Tuning an antibody Fv against ribosomal protein uL23

The target is the archaeal large ribosomal subunit protein uL23: MIKKPITTEKAIRLIETENIIVFEVSLKDSKETIKKEVEKTFNVKVNGINTLTRENKKIAFVKLDRKHPAIDIATKLGMI

The starting antibody Fv, numbered sequentially along its heavy and light chains, is: VH: QVQLQESGPGLVKPSETLSLTCTVSGFRLIFYLRHWVRQAPGKGLEWLGVIDGFGDTSYNTPFTSRLTISVDTSKNQFSLKLSSVTAADTAVYYCARDNDDDGSHWGQGTLVTVSS VL: EIVLTQSPDFQSVTPKEKVTITCRASQSVGNLLHWYQQKPDQSPKLLIKHATTLQSGIPSRFSGSGSGTDFTLTINSLEAEDAATYYCQQSYSSPYTFGQGTKLEIK

Folding the sequences together gives this model.
């Protein structure tokens, strides 16, 4: 389950430079679960996901297909 | 191909600062946790600390006042500084990186001896 | 801090035998428990991630099981090259910790 967007300066820069949006997700979530949730929630195609876990938090780097600019999702979420 | 290589002085005097650099290739630093781990001769592995892709650090408790981990993204490097060293800090020092998806990768290690 | 206690500390084993190494955590670490192999003068090598996931390039005779506080590394049909020290490591909470190690030798 997606918990919240990550809005640090480096995470916001990834939106512009890589078409990547960064979320905190549930510790138990697999990459496939995260992909399905993001694609369903935002009606987009996900091209790749990386995750890392630190201090009981899981962070997902979600790269969107080029036809779905991550800036549009960030705008919907009020990150910008 | 992922590679990590430690570098720095192999001999450090007591009370001085131990400084090591890990040079990396084959992966983007922001997606990975980057660790320093050491192993005193004949002893087990001791985790020192970590820096994440956003620059946030966590240090093992005995080291919180002496240890700094930092990143130089332009050089694909992350570094360790350990101040006020004693003979107890003599060890092989390893850098490593991991995340949830990839296996961990370790440098070959470098021996640092603290001696007069 | 989460303490990991391995058993046994040392084991001398005949080739082709099954070897079992245990790791007990002082509190639950979920499945965030990993197994490393370290040969003399080498860096540690990840064998098993997330308690059960065999890493690429690691022989299938290695397997991991367990969750929560009790974990097991199993080597089915030990080979001479498996002589090494084995460590469990948790990444559930900071500080990350290693077990004290289990040294395997070949008889």
């Amino acid at each position: 389950m997606i918990k919240k967007p990550i809005t640090t300066e480096k995470a916001i820069r990834l939106i512009e430079t890589e078409n990547i949006i960064v979320f905190e997700v549930s510790l138990k979530d697999s990459k496939e679960t995260i992909k399905k949730e993001v694609e369903k929630t935002f009606n987009v195609k996900v091209n790749g996901i990386n995750t890392l876990t630190r201090e009981n938090k899981k962070i997902a780097f979600v790269k969107l297909d080029r036809k779905h600019p991550a800036i549009d999702i960030a705008t919907k979420l009020g990150m910008i | 191909q992922v590679q990590l290589q430690e570098s720095g002085p192999g001999l450090v005097k007591p009370s001085e600062t131990l400084s090591l650099t890990c040079t990396v290739s084959g992966f983007r630093l922001i997606f990975y946790l980057r660790h320093w781990v050491r192993q005193a001769p004949g002893k087990g592995l001791e985790w020192l600390g970590v820096i994440d892709g956003f620059g946030d650090t966590s240090y093992n408790t005995p080291f919180t006042s002496r240890l700094t981990i930092s990143v130089d993204t332009s050089k694909n490097q992350f570094s360790l500084k350990l101040s006020s060293v004693t003979a107890a800090d003599t060890a092989v020092y390893y850098c490593a990186r991991d995340n949830d998806d990839d296996g961990s990768h370790w440098g070959q290690g470098t021996l640092v001896t603290v001696s007069s | 801090e989460i303490v990991l206690t391995q058993s046994p500390d040392f084991q001398s084993v005949t080739p082709k035998e099954k070897v079992t190494i245990t790791c007990r955590a002082s509190q639950s670490v979920g499945n965030l428990l990993h197994w490393y192999q370290q040969k003399p003068d080498q860096s540690p090598k990840l064998l098993i991630k997330h308690a059960t996931t065999l890493q690429s390039g690691i022989p299938s005779r290695f397997s991991g099981s367990g969750s929560g506080t009790d974990f097991t590394l199993t080597i089915n049909s030990l080979e001479a090259e498996d002589a090494a020290t084995y460590y469990c490591q948790q990444s559930y909470s900071s500080p990350y910790t290693f077990g004290q190690g289990t040294k395997l030798e070949i008889k």

All structures and effects here come from computational prediction, so real binding may differ.

Step 1 is heavy R28→E/D56→W, and its affinity is estimated to be higher than that of the starting design. Heavy R28 gives up a salt bridge to target E18, and the glutamate finds no lasting partner. But where heavy D56 only grazed target R54, the tryptophan lies against target R54 and E55. A broad ring suits those long side chains and plausibly outweighs the lost bridge. This variant becomes the parent, the design on which further swaps are made.

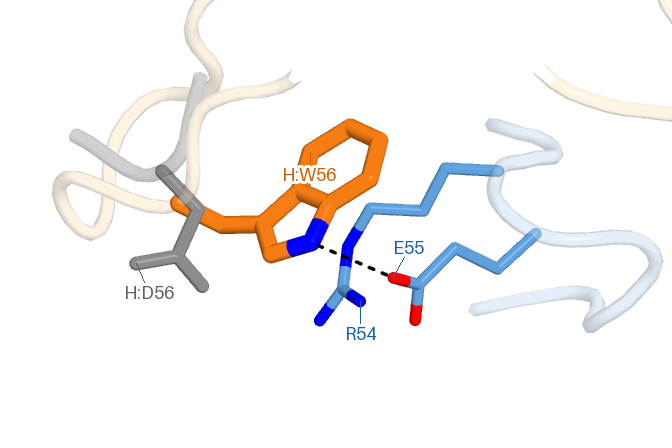
Heavy D56→W beside target R54 and E55, with the old side chain gray, the new one orange and target residues blue. These views use one predicted model apiece and draw its polar contacts as dashes; the description keeps to bonds found in a majority of the models.

If you make heavy E28→P/W56→D, as step 2 does, predicted binding goes down. Neither residue at heavy 28 holds on to the target, while the returning aspartate surrenders the packing against target R54 and E55. That points to the missing tryptophan, though proline could also strain its loop. The parent stays.

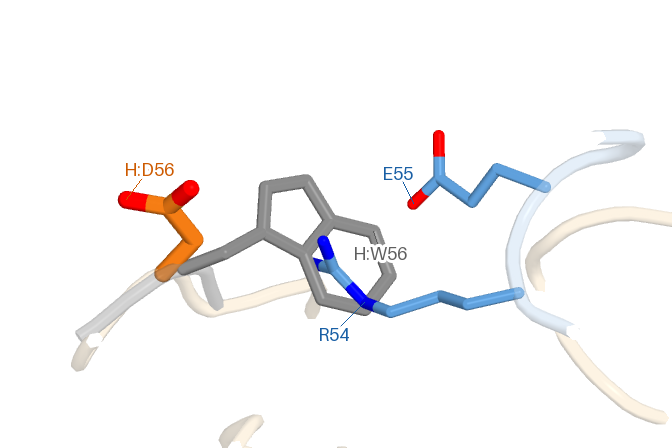
Heavy W56→D next to target R54 and E55.

In step 3, the heavy N99→F/D101→G variant is predicted to perform far worse than the parent. Heavy N99 had rested on target L52, and heavy D101 had formed a salt bridge with target K31 and hydrogen bonds to target N50 and the T51 backbone. The variant cannot be placed reliably, so its contacts are unknown, but glycine has no side chain to take over that polar work. Both swaps are dropped.

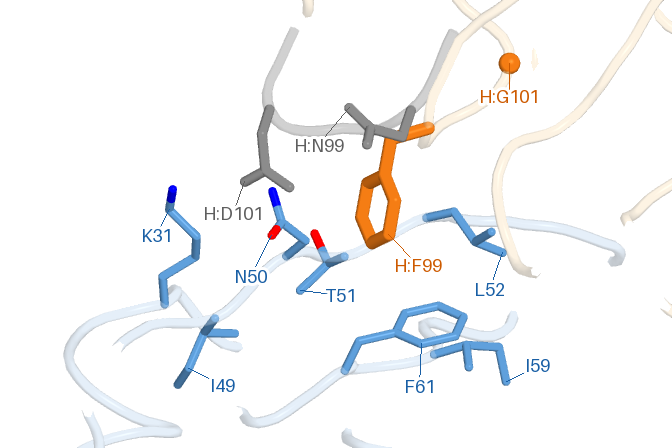
Heavy N99→F/D101→G laid onto the parent's pose, near target K31, N50, T51 and L52.

Step 4 evaluates heavy F31→L/light Y96→F, which is expected to bind more weakly than the parent. Heavy F31 had covered target N50 and F61, whereas leucine reaches only F61. Light Y96 loses its hydroxyl and its hydrogen bond to the backbone of target E55. Either loss could account for the drop, and neither swap is kept.

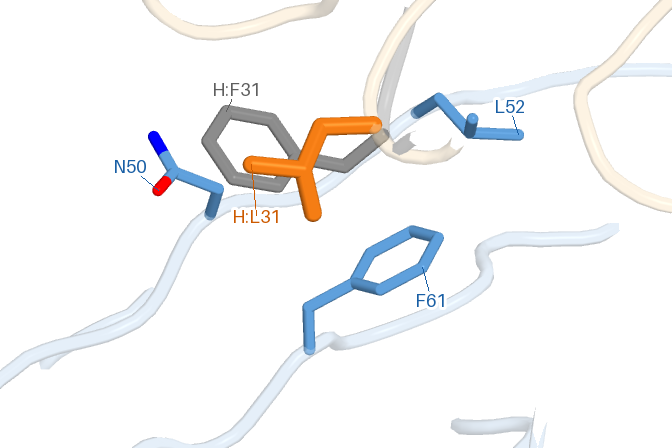
Heavy F31→L with target N50, L52 and F61.

With heavy F31→G/D52→R in step 5, modelled binding weakens sharply, and no dependable pose emerges. Glycine removes the ring that sat against target N50 and F61. Arginine puts a positive charge where heavy D52 had paired with target R54, probably turning attraction into repulsion. The parent is unchanged.

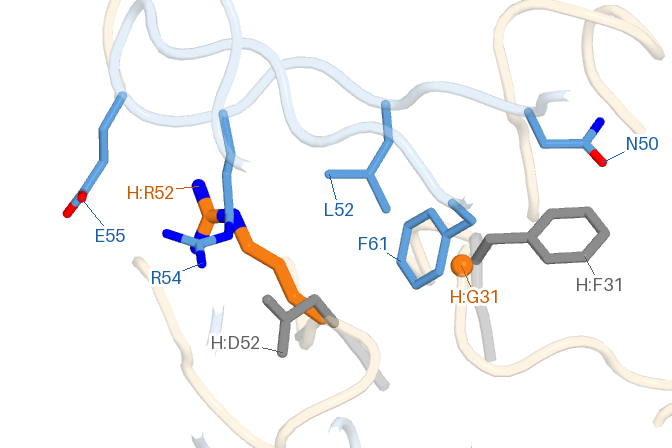
Heavy F31→G/D52→R overlaid on the parent's pose, with target N50, R54 and F61 among the residues drawn.

Step 6 brings heavy L33→V/W56→Y, whose estimated affinity is lower than the parent's. Valine keeps the leucine's contact with target L52 and adds target R54. Tyrosine, however, makes no consistent contact where tryptophan had covered target R54 and E55. This suggests that a smaller aromatic ring is not enough at heavy 56, and the pair is set aside.

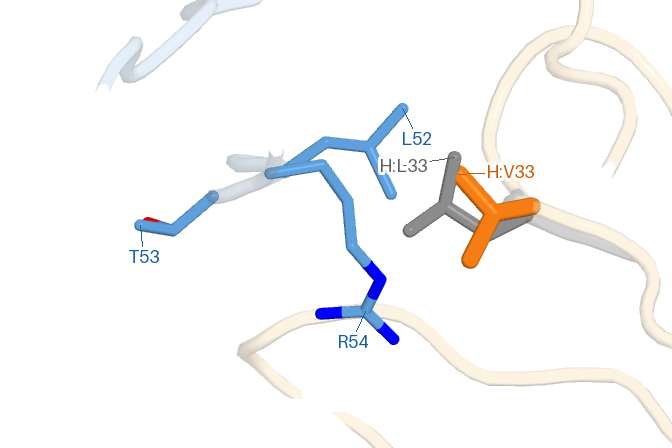
Heavy L33→V beside target L52, T53 and R54.

Make heavy W56→D/light L32→F, as in step 7, and computed binding goes down. The aspartate trades the tryptophan's packing for a backbone hydrogen bond with target R54. Light L32 had only brushed target T53, and phenylalanine gains no hold there. Losing the tryptophan again looks like the main cost, so the parent stands.

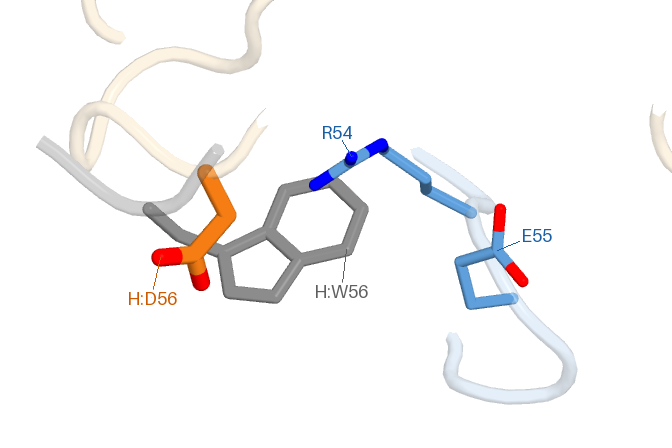
Heavy W56→D shown with target R54 and E55.

In step 8, heavy Y32→R/D100→E is predicted to fare far worse than the parent, and its placement is uncertain. Heavy Y32 had only skimmed target L52. Heavy D100 was deeply engaged, pairing backbones with target T51, hydrogen bonding to target T51 and T53, and packing against target T51 and L52. Glutamate keeps the charge but may be too long for that arrangement, and the arginine may do harm of its own. Neither goes forward.

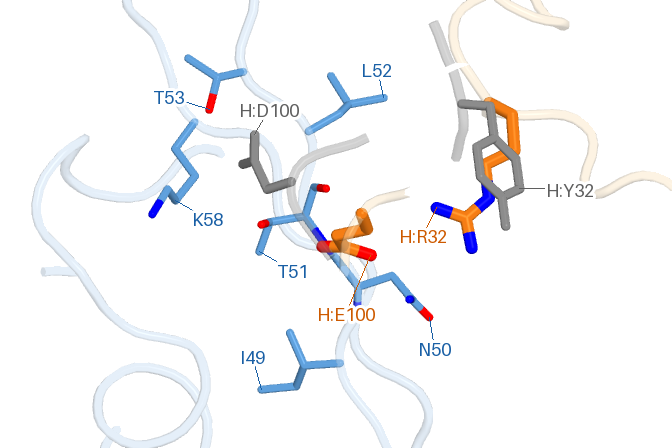
Heavy Y32→R/D100→E laid onto the parent's pose, near target T51, L52 and T53.

Step 9 tests heavy F54→S/W56→K, which is expected to bind much more weakly than the parent. Heavy F54 had nestled against target K10, A11 and F61, and heavy W56 against target R54 and E55. There is no trustworthy new pose to inspect, but removing both rings probably strips away much of this loop's packing, and lysine could repel target R54. The variant is discarded.

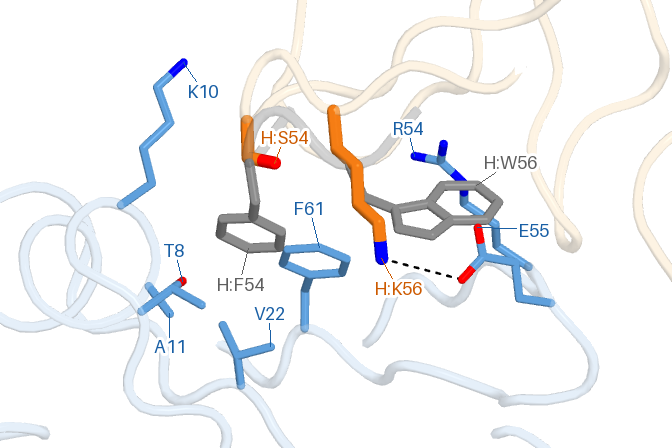
Heavy F54→S/W56→K with target residues including K10, A11, R54, E55 and F61.

With heavy R34→L/G55→E in step 10, predicted binding improves greatly. Heavy G55 had no regular partner, while the glutamate forms a salt bridge with target K10. Heavy 34 makes no sustained target contact as arginine or leucine, so any effect there is presumably indirect. Nearby contacts shift both ways: heavy F31 trades target N50 for I20, and heavy E28 comes near the like-charged target E18. The salt bridge is the most visible explanation, although the swaps cannot be separated. Both go into the new parent.

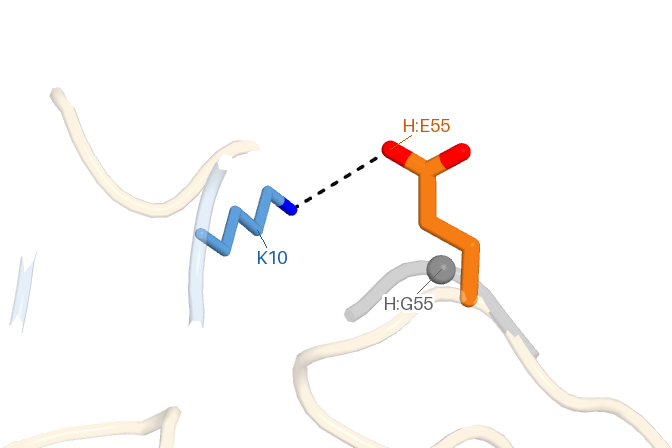
Heavy G55→E beside target K10.

Step 11 is heavy D52→W/D100→N, with an estimated affinity far below the new parent's and no reliable pose. Tryptophan cannot reproduce the salt bridge from heavy D52 to target R54 and may crowd the site. Asparagine matches heavy D100 in size but changes the charge and hydrogen bonding offered to target T51 and T53. Either could be responsible, and both are dropped.

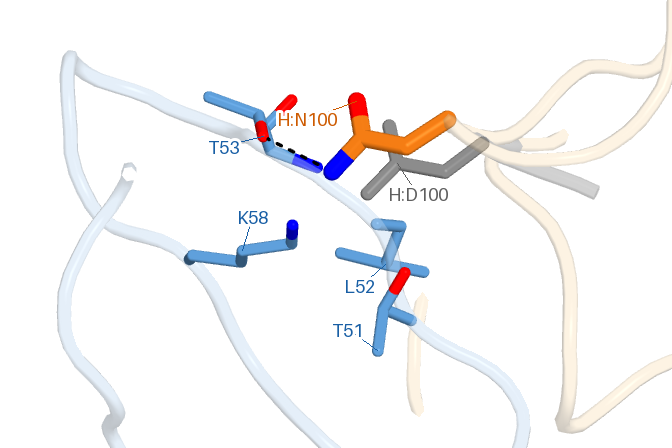
Heavy D100→N with target T51, L52, T53 and K58.

If you make heavy Y32→V/light S94→E in step 12, modelled binding falls steeply. Light S94 had a backbone hydrogen bond with target E55. The glutamate gains a salt bridge to target R54 but also sits close to the negative target E55, which may cancel the benefit. Heavy 32 stays at the fringe of target L52, yet heavy N99 loses its packing on that leucine, so the tyrosine may have been supporting its neighbours. The parent stays.

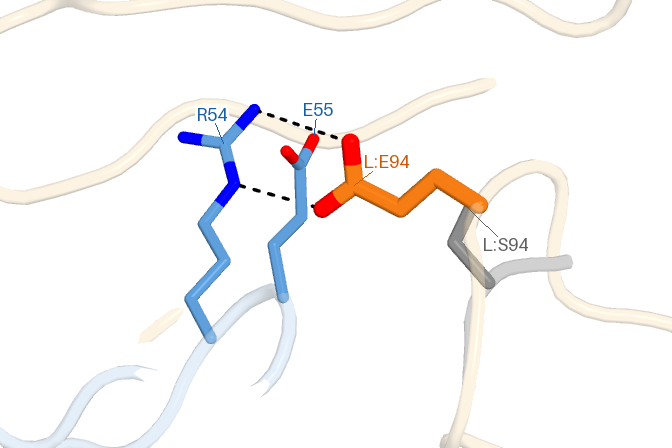
Light S94→E next to target R54 and E55.

In step 13, heavy D100→Y/light S93→N is predicted to perform far worse than the parent. Tyrosine keeps the backbone pairing with target T51 and leans on target L52 and K58, but the aspartate's other hydrogen bonds to target T51 and T53 vanish. Heavy I30 also slips off target K10 and L14. Light 93 goes from grazing target E55 to hydrogen bonding with target N56, apparently too little to compensate. Neither swap is retained.

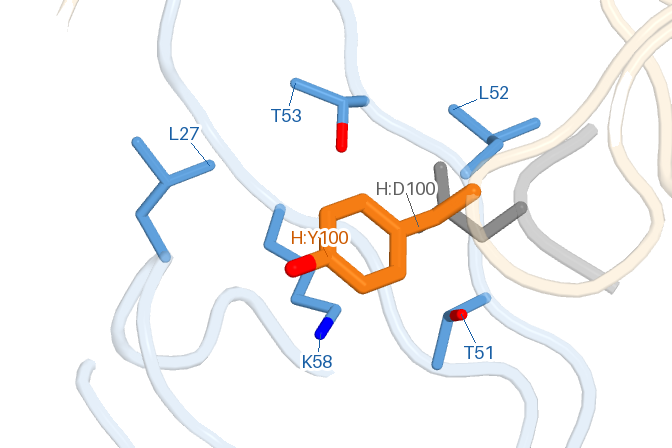
Heavy D100→Y among target L27, T51, L52, T53 and K58.

Step 14 evaluates light Y92→R/S93→P, which is expected to bind about as strongly as the parent. Arginine loses the tyrosine's faint contact with target N56, while proline settles against target E55, which serine had hardly reached. These peripheral positions seem tolerant, but with no clear gain the parent is kept.

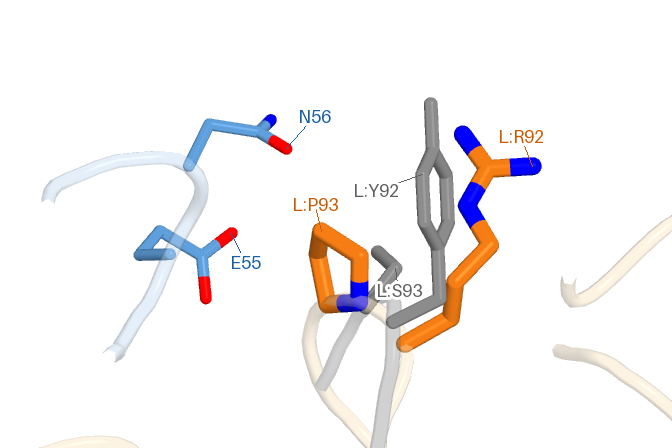
Light Y92→R/S93→P beside target E55 and N56.

With heavy L33→V/light S94→P in step 15, computed binding weakens. In this parent heavy L33 touches target L52 and R54, and valine retains only L52. Proline packs against target E55 but gives up the serine's backbone hydrogen bond to it. Either change may contribute, and the pair is left behind.

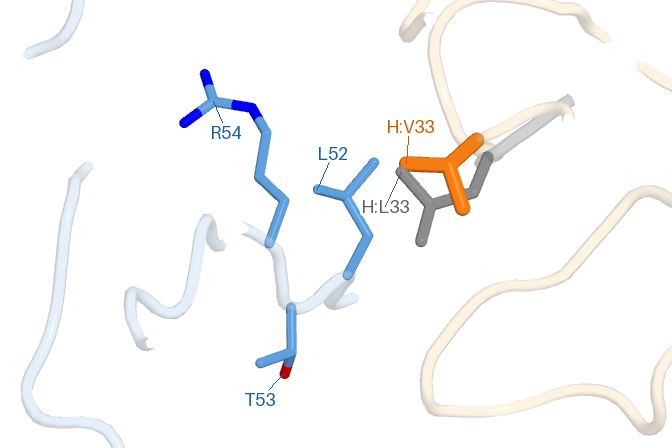
Heavy L33→V shown with target L52, T53 and R54.

Step 16 is heavy D52→M/G53→E, and its affinity is estimated to be far lower than the parent's. Methionine rests on target L52 where aspartate had bridged to target R54. Heavy E53 replaces the glycine's backbone hydrogen bond to target K10 with a salt bridge, and heavy E55 switches from target K10 to R54. Both target charges still have partners, which suggests that the geometry of the pairing matters. The swaps are not adopted.

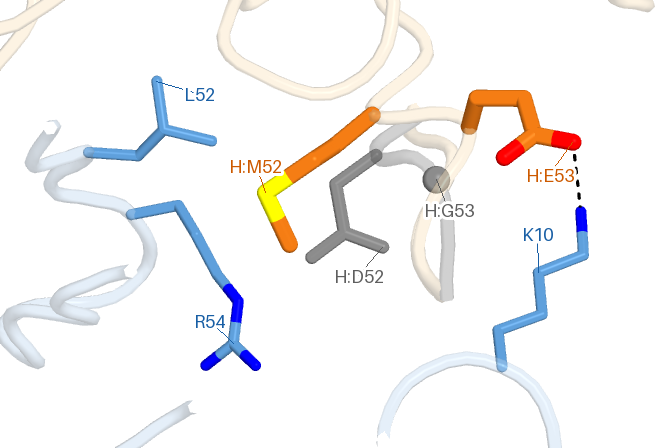
Heavy D52→M/G53→E with target K10, L52 and R54.

The best design overall comes from step 10. It carries heavy R28→E/R34→L/G55→E/D56→W and is predicted to bind far better than the starting Fv.

Its sequence is: VH: QVQLQESGPGLVKPSETLSLTCTVSGFELIFYLLHWVRQAPGKGLEWLGVIDGFEWTSYNTPFTSRLTISVDTSKNQFSLKLSSVTAADTAVYYCARDNDDDGSHWGQGTLVTVSS VL: EIVLTQSPDFQSVTPKEKVTITCRASQSVGNLLHWYQQKPDQSPKLLIKHATTLQSGIPSRFSGSGSGTDFTLTINSLEAEDAATYYCQQSYSSPYTFGQGTKLEIK

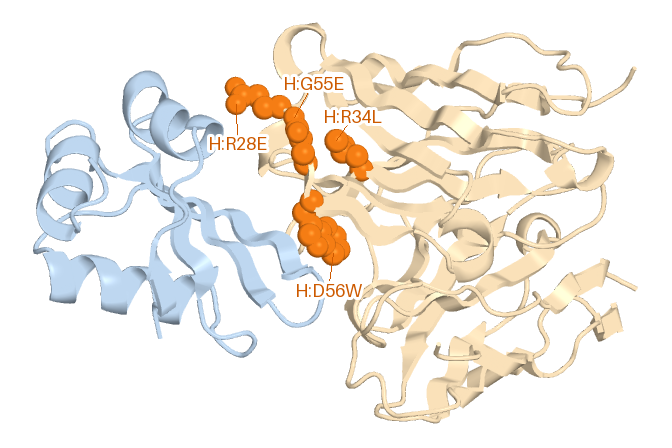
The whole final complex, with the target pale blue, the binder pale orange and side chains that differ from the start as orange spheres.

For this target, the predictions favor a heavy chain with precisely placed acids. Heavy D52 meets target R54, heavy E55 meets target K10, and heavy D101 meets target K31, while the short heavy D100 hydrogen bonds along the target strand at T51 and T53. Around them, the favored side chains are large and hydrophobic: tryptophan at heavy 56 over target R54 and E55, phenylalanines at heavy 31 and 54 against target F61, and leucine at heavy 33 on target L52 and R54. The best design also has tyrosine at heavy 32, leucine at heavy 34, glycine at heavy 53 and serine at light 94. Because the swaps came in pairs, each individual preference is an inference.

The predictions disfavor shrinking those rings or replacing the aspartates at heavy 52, 100 and 101. They also caution against adding a salt bridge that displaces an existing one or puts an acid beside target E55. Light 92 and 93 appear to leave the most room for change.